User: The site on this target sets a mixed chemical problem. Greasy side chains such as I59, V64, L72, L76 and L89 lie among charged ones such as D14, D73, K68 and R86, so a binder has to cover oily surface without leaving charges poorly matched. The target is an antibiotic biosynthesis monooxygenase family protein from Actinomycetes, possibly one domain of it. The binder is a 79-residue miniprotein with three helices.
Target sequence: MIVELAALRVAAADGAAFESAFAEADGIYRRARGWHSARLLRCVEDETRYVIEATWDHIEDQTVTFAKDGLLDEFLALVGSLFVGRPELLHYEPVGSELRRAKVADAP
Starting binder: MKTKFGEFLEENEDRIDRVAKEVVRELGVKDEKDRRQLYSLIYFGIIMSPDSDSFDERLRKAKKFARKLLRFLRRRRRR

Modelled complex:
């Protein structure tokens, strides 16, 4: 499993339009090989900052196949006009087990 | 172990920045918000292109996106 984090900037006046446009990207993502999830996060400290968090089977599903299948073109046509500044995009793999709160405490 | 994506970014970050700025300048766009949007679209188009694409092919595709956005922006300003 690969976690994509794409850090983006959008002018404050365009935030609502961007959020609505991202919601419509569901139809694009559903056609993507190896895609599992995508979520838009808005920075609490600075409303112009967003992160797209998406999960994929393999890094090449995002870095190669998404573009080759024409889905990148569709994605950028939908949301790309709203980005400002330099995007930052990196891919991560989970390390070890997820640390989480246990369900209904059965504390040892 | 490095990925082709990561190697491309490390090797080309400064070049992508310079080329994106150059394209925006060549398009003759004066509005600062429009310039930032075009810059971002070009930059993103280059880094998101398939690993097998050369820099020149990535740039050609990114310019295609930028021209589409420019046509949209020019239509808005004609009013």
What kind of evidence is there for each replacement?

Model: All of it is computed: the structures are models, and the outcomes come from a model's own score for the interface, not from a binding measurement. Each replacement is compared with the current lead, which at first is the starting binder.

User: Take the first step, F65->G in the binder's helix 3. What does it do?

Model: It is computed to be unfavorable, so the starting binder remains the current lead. F65 lies against the target's D73 and L76. Glycine has no side chain to replace the ring, and the model does not place G65 with any certainty. The likely cost is lost hydrophobic cover over L76.

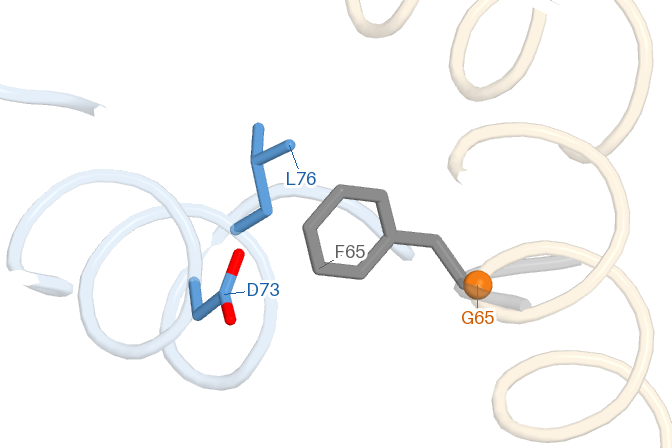
F65->G laid onto the earlier design's pose, with the old side chain in gray, the new residue in orange and the target's D73 and L76 in blue. Only one of the repeated predictions is pictured each time, with dashes for its possible hydrogen bonds; the text goes by what most predictions agree on, which may be fewer bonds.

User: The next step is G45->K, in helix 2. Does a long, charged side chain suit that position?

Model: Yes, it is predicted to be advantageous, and the design with K45 becomes the current lead. G45 has only a slight contact with the target's L76. K45 forms a salt bridge with the target's D73 and also lies along L76. A plausible reason is that lysine offers both a positive charge for the aspartate and a carbon chain for the leucine.

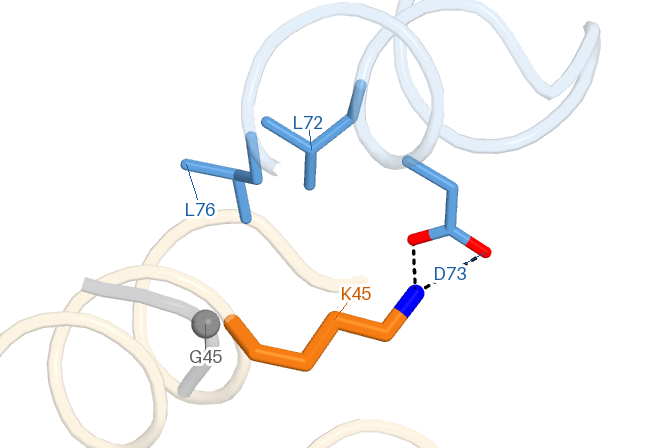
Close-up of G45->K with the target's L72, D73 and L76.

User: In the loop after helix 2, D51->L swaps a charge for a greasy side chain. How does that fare?

Model: This one is computed to be unfavorable, and the K45 design stays in front. D51 rests against the target's V64, where leucine might look like the better partner. Yet the model gives no reliable position for L51, so the contacts do not explain the result.

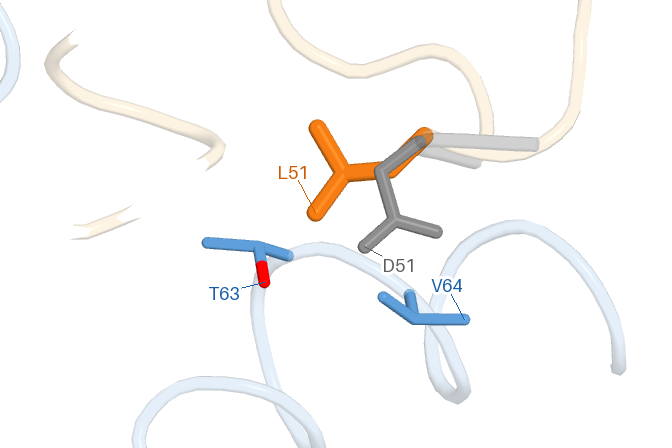
Close-up of D51->L with the target's T63 and V64.

User: The same loop holds S49. What about S49->L?

Model: Also unfavorable, by the same computation, so nothing is carried forward. S49 makes only a faint side-chain contact with the target's T63, and L49 has no dependable placement. Nothing in the contacts accounts for the loss; a larger, oilier side chain may simply fit this loop poorly.

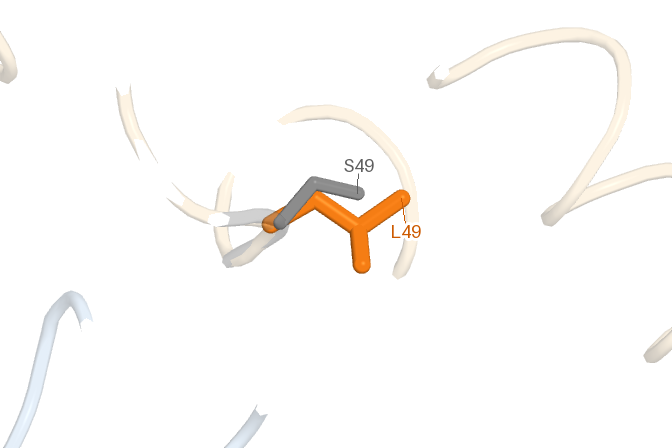
Close-up of S49->L, with no target residue close enough to be drawn.

User: R74->E reverses a charge near the end of helix 3. Does the interface respond?

Model: Hardly at all: the replacement is predicted to be tolerated, with an outcome about level with the current lead, which is kept. Neither R74 nor E74 has a lasting contact with the target. That absence probably explains why even a reversed charge matters so little here.

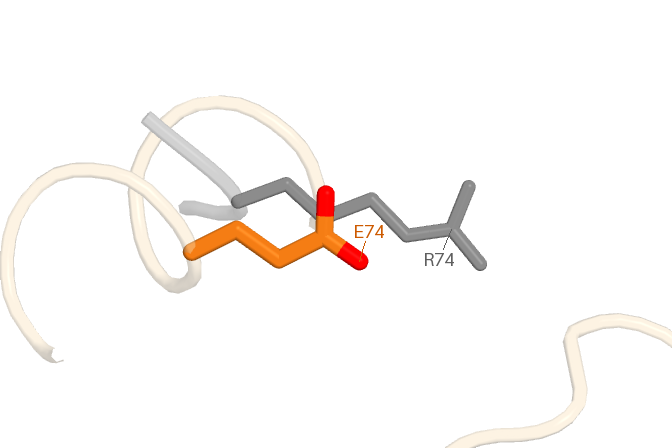
Close-up of R74->E, with no target residue close enough to be drawn.

User: Now L41->R, in the middle of helix 2. Can arginine take leucine's place?

Model: The prediction is strongly damaging, and L41 stays. In the current lead it sits against the target's L76, an oily pairing. R41 is longer and charged, and the model cannot settle where it goes. The probable problem is a charge brought to a greasy surface.

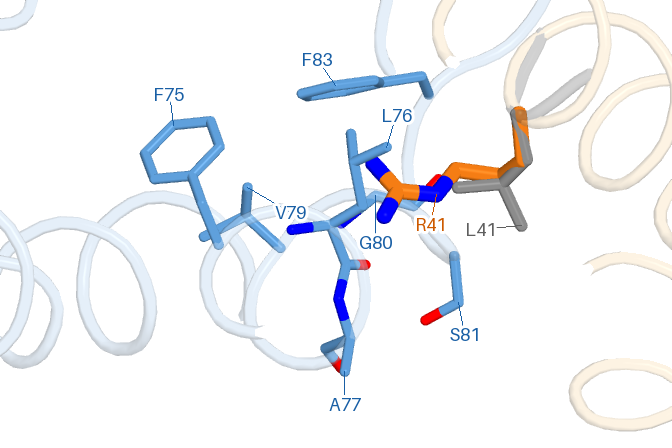
L41->R laid onto the earlier design's pose, with target residues including L76, A77, G80, S81 and F83.

User: Y43->D, also in helix 2, trades an aromatic ring for a small acid. What follows?

Model: A large loss: it is computed to be highly unfavorable, and the current lead does not change. Y43 covers the target's R86 and P87. An acid might be expected to attract R86, but D43 has no trustworthy position in the model. The ring's broad surface seems to be worth more here than a possible charge pair.

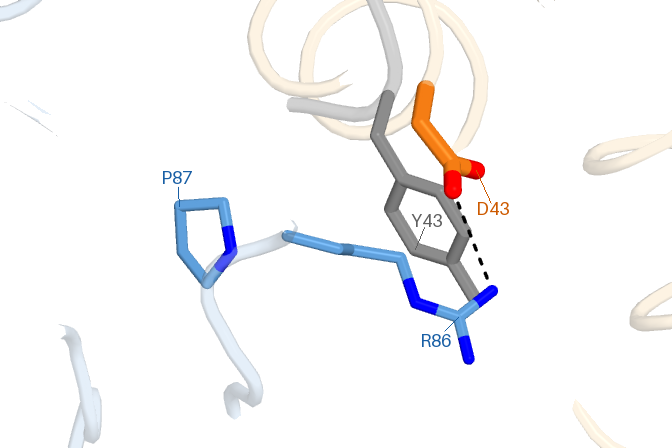
Close-up of Y43->D with the target's R86 and P87.

User: F8->W in helix 1 keeps an aromatic side chain but enlarges it. Is that acceptable?

Model: No, it is predicted to be severely damaging, so F8 is retained. F8 has no lasting contact with the target, and W8 is not placed with confidence. The interface contacts therefore leave the result unexplained. One possibility is that the bulkier ring disturbs packing within the binder itself.

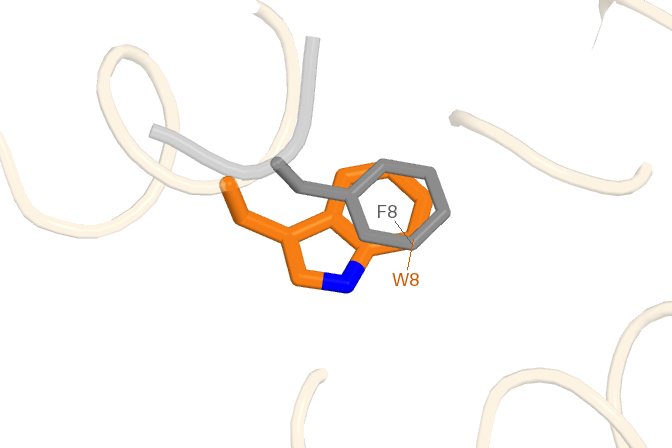
Close-up of F8->W, with no target residue close enough to be drawn.

User: Elsewhere in helix 1, F5->V keeps a hydrophobic side chain but makes it smaller. How does it do?

Model: It is computed to be very unfavorable, and F5 stays in the current lead. The phenylalanine spans the target's T63, L89 and H91. Valine is greasy too, but it is smaller and has no ring, and its placement is uncertain. The inference is that being hydrophobic is not enough at this position.

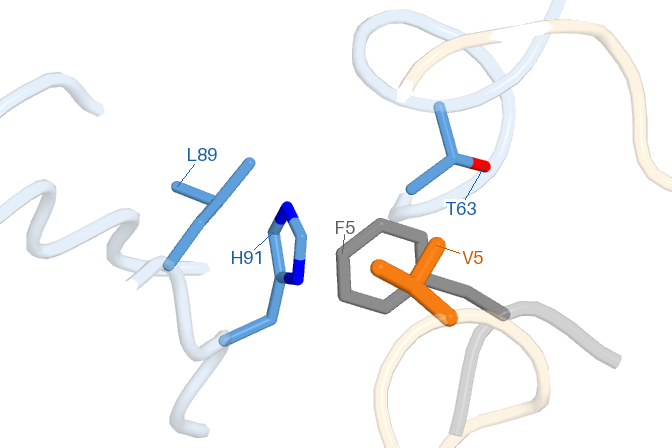
Close-up of F5->V with the target's T63, L89 and H91.

User: And F5->Q, which gives the same position a polar side chain?

Model: That is predicted to be damaging, though less so than valine, and the current lead again holds. The F5 contacts with T63, L89 and H91 are the same starting point, and Q5 has no clear pose either. Both replacements remove the aromatic ring, so its loss is the reason that best fits the pair.

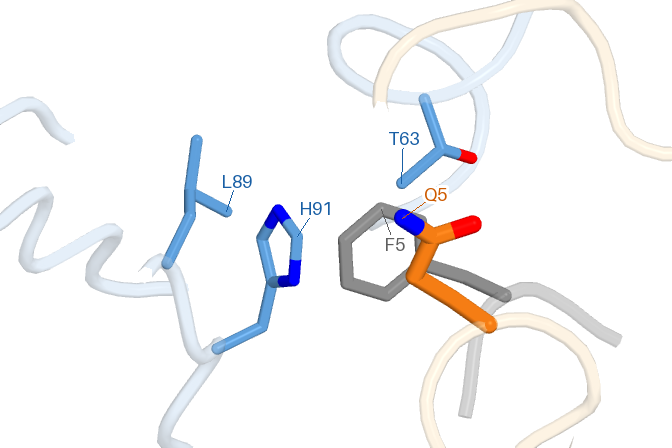
Close-up of F5->Q with the target's T63, L89 and H91.

User: S40->D adds a negative charge to helix 2. Does it help?

Model: It does not; the replacement is computed to be unfavorable and is not kept. S40 touches the target's F83 and V84, and its side chain hydrogen-bonds to the backbone of G85. No firm position emerges for D40. A charge next to F83 and V84 is a plausible cost, even with the target's R86 in the neighborhood.

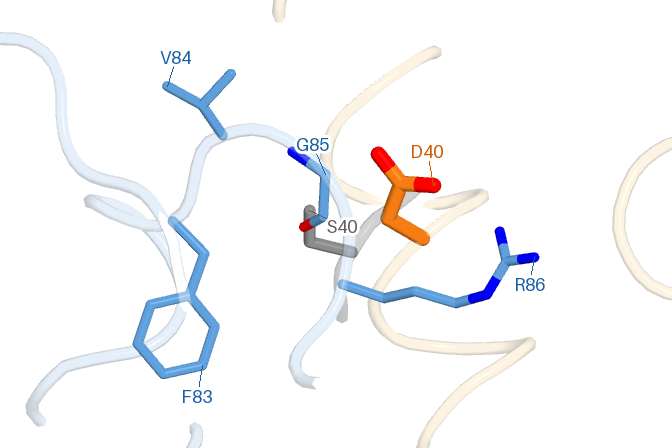
Close-up of S40->D with the target's F83, V84, G85 and R86.

User: K33->L, at the start of helix 2, removes a charge. What is the effect?

Model: It is predicted to be advantageous, and the current lead now carries both K45 and L33. The change gives up K33's salt bridge with the target's D14, leaving L33 only light contacts with A11, D14 and V84. Nearby, the binder's Q37 moves its hydrogen bond from the backbone of S81 to D14 and gains contact with L82. Leucine may suit the greasy A11 and V84 better than lysine does, but the shifts around it could contribute as well.

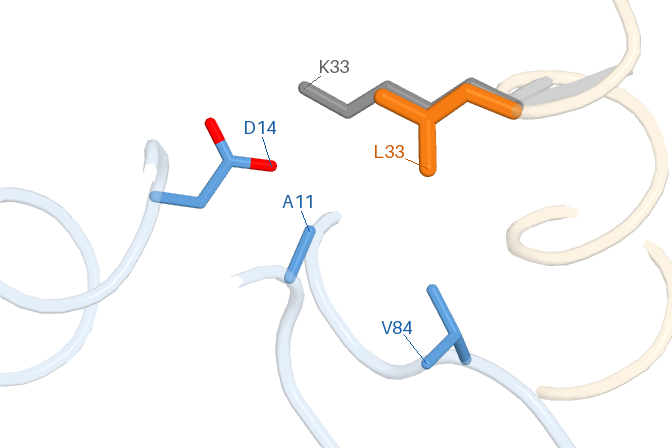
Close-up of K33->L with the target's A11, D14 and V84.

User: At the end of helix 2, I47->S shrinks a hydrophobic side chain. Does that matter?

Model: Yes, it is computed to be unfavorable, so I47 remains. I47 has just a slight contact with the target's P87, and S47 has none that lasts. The neighboring M48 also loses its contact with Q62. The likely reason is reduced hydrophobic cover, though the direct contact being lost is small.

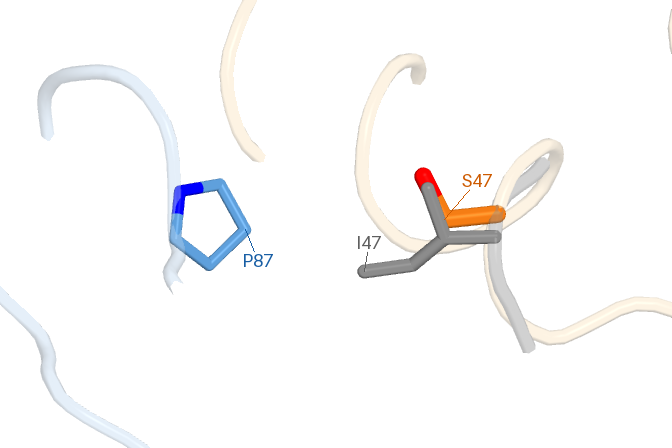
Close-up of I47->S with the target's P87.

User: Back at position 40, S40->Q stays neutral but is larger. Is it better suited?

Model: No, it is predicted to be strongly damaging, a heavier loss than the aspartate gives, and the current lead is unchanged. S40 nestles against F83, V84 and G85 and hydrogen-bonds to the backbone of G85. The model is unsure where Q40 lies. Since glutamine carries no charge, its size is the likelier fault.

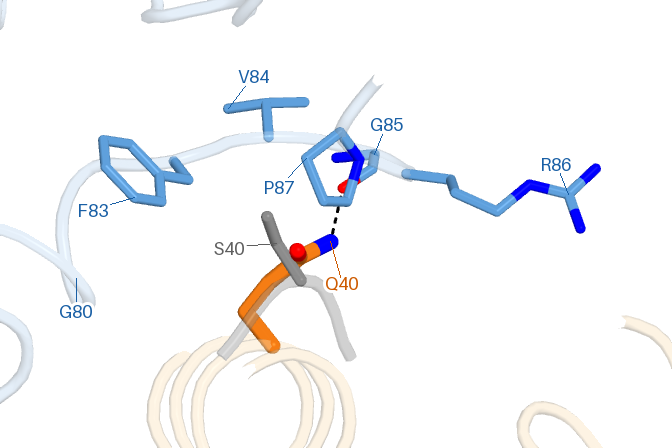
Close-up of S40->Q with target residues including F83, V84, G85 and R86.

User: S54->D is in the loop between helices 2 and 3. What does a new acid do there?

Model: It is computed to be favorable, and D54 joins K45 and L33 in the current lead. Neither S54 nor D54 has a steady contact with the target. Elsewhere, L33 now rests on A11 and the backbone of R36 hydrogen-bonds to that of G85, while F44 loses its contact with L89. Those distant shifts accompany the gain but do not show how D54 causes it.

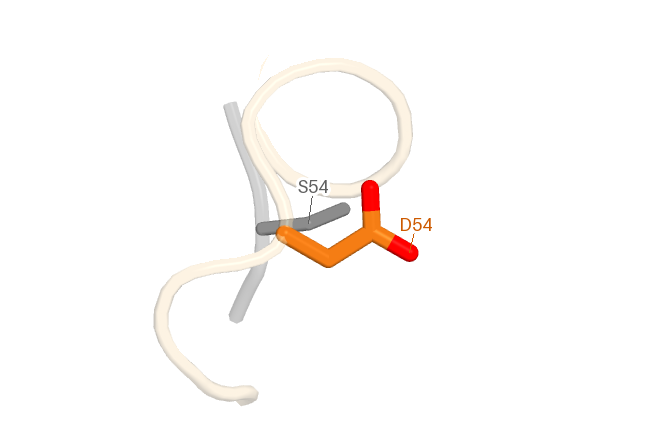
Close-up of S54->D, with no target residue close enough to be drawn.

User: R36->E reverses a charge in helix 2. How does the interface take it?

Model: Well: it is predicted to be advantageous, and E36 is added to the current lead. R36 and E36 make the same contacts, lying against the target's V84 and pairing backbone to backbone with G85. The binder's P50 loses contact with A67. With so little changed, the contacts do not account for the gain; a negative charge may simply suit surroundings that include the target's R86, although no salt bridge appears.

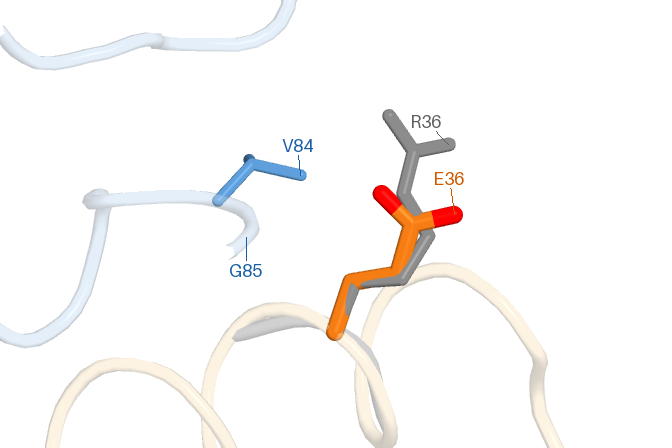
Close-up of R36->E with the target's V84 and G85.

User: M48->Q, in the loop after helix 2, could bring new hydrogen bonds. Does it pay off?

Model: It is computed to be unfavorable, and M48 stays. The methionine touches the target's Q62, T63, L72 and L89. Q48 does hydrogen-bond to both the side chain and the backbone of Q62, and it keeps L72 and L89, but it loses T63. K45 also loses its contact with L76, and L73 its contact with S81. A polar group among greasy neighbors probably costs more than the new bonds return.

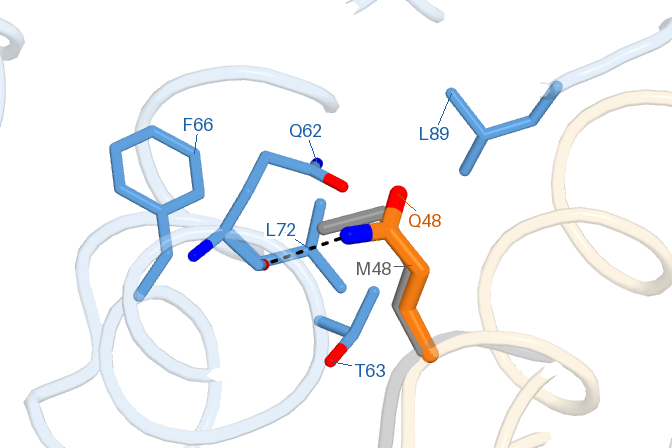
Close-up of M48->Q with the target's Q62, T63, F66, L72 and L89.

User: D51->L comes up again, now on a current lead with K45, L33, D54 and E36. Does the new background change the answer?

Model: Not in its favor: it is predicted to be severely damaging, and D51 is kept. Here D51 has no lasting target contact, whereas L51 does reach V64, and P50 regains A67. Against that, E36 loses its backbone bond with G85, F44 its contact with L8, and M48 its contact with L89. The local gain seems to come with a poorer fit elsewhere.

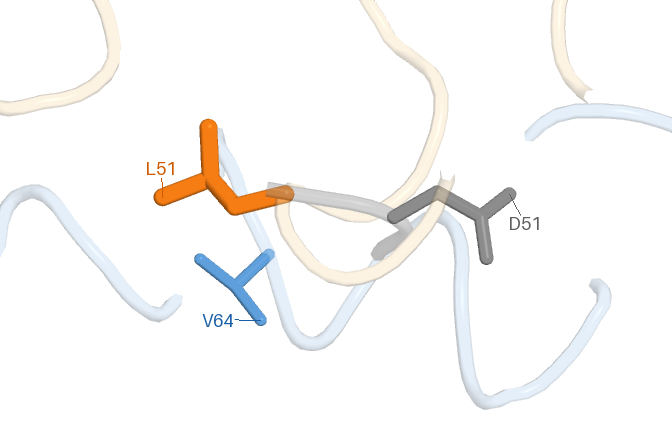
Close-up of D51->L on the later lead, with the target's V64.

User: And M48->A, which keeps position 48 nonpolar but cuts it short?

Model: That is computed to be highly unfavorable, so M48 remains in place. A48 holds on to L72 alone, losing Q62, T63 and L89. S40 gains a hydrogen bond to the backbone of V84 and I47 reaches P87, but F5 loses L89, E13 loses its salt bridge with R86, and E36 loses its backbone bond with G85. Alanine is probably too short to fill the space that methionine covers.

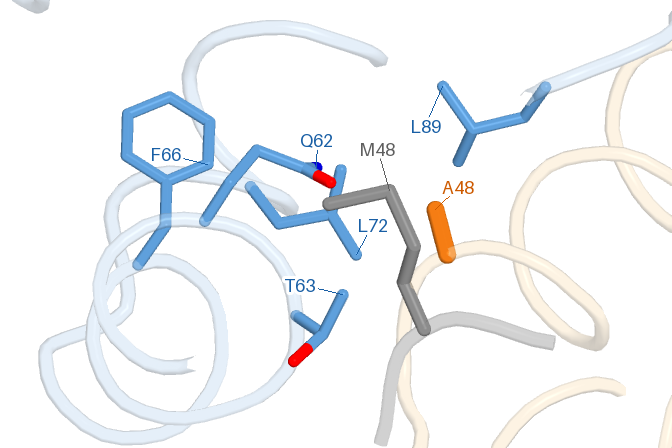
Close-up of M48->A with the target's Q62, T63, F66, L72 and L89.

User: Which design is the overall best, then?

Model: The one carrying G45->K, K33->L, S54->D and R36->E together. It is predicted to be far better than the starting binder.
Final binder: MKTKFGEFLEENEDRIDRVAKEVVRELGVKDELDREQLYSLIYFKIIMSPDSDDFDERLRKAKKFARKLLRFLRRRRRR

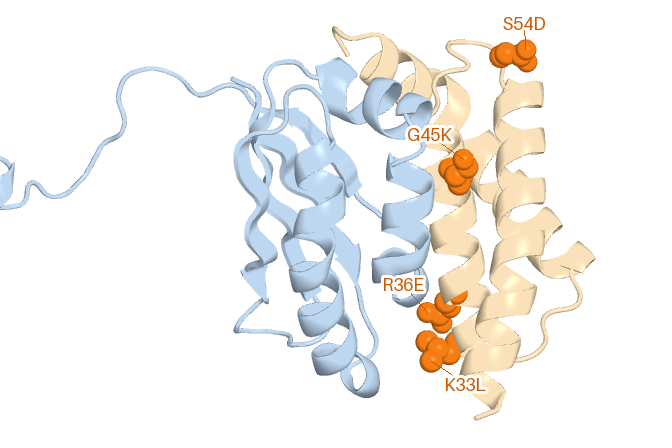
The whole final complex, with the target in pale blue, the binder in pale orange and the side chains that differ from the start as orange spheres.

User: What does this target want from a binder?

Model: The predictions favor a hydrophobic and aromatic core with a few well-placed charges. F5 should stay aromatic over T63, L89 and H91, since neither valine nor glutamine replaces it. Y43 should keep its ring on R86 and P87, and F65 its ring by D73 and L76. L41 belongs against L76 without a charge. M48 needs both length and a nonpolar character, because alanine and glutamine each fall short. F44 also covers several greasy target residues in the final model, but no replacement tests it.

Position 40 favors serine: both a charged and a larger side chain do worse beside F83, V84 and G85. Position 45 favors lysine, which can reach D73 and L76 together. At position 33, leucine is preferred to lysine even though a salt bridge with D14 is lost, so a charge pair is not automatically worth keeping. Acids at 36 and 54 are also favored, but their contacts do not say why.

The main things to avoid are charge against L76, lost bulk at F5 or M48, and leucine at loop positions 49 and 51. Position 51 is a useful warning, because leucine does worse there even when it gains contact with V64. F8 calls for care too, despite having no lasting target contact, while the end of helix 3 near position 74 seems indifferent to charge.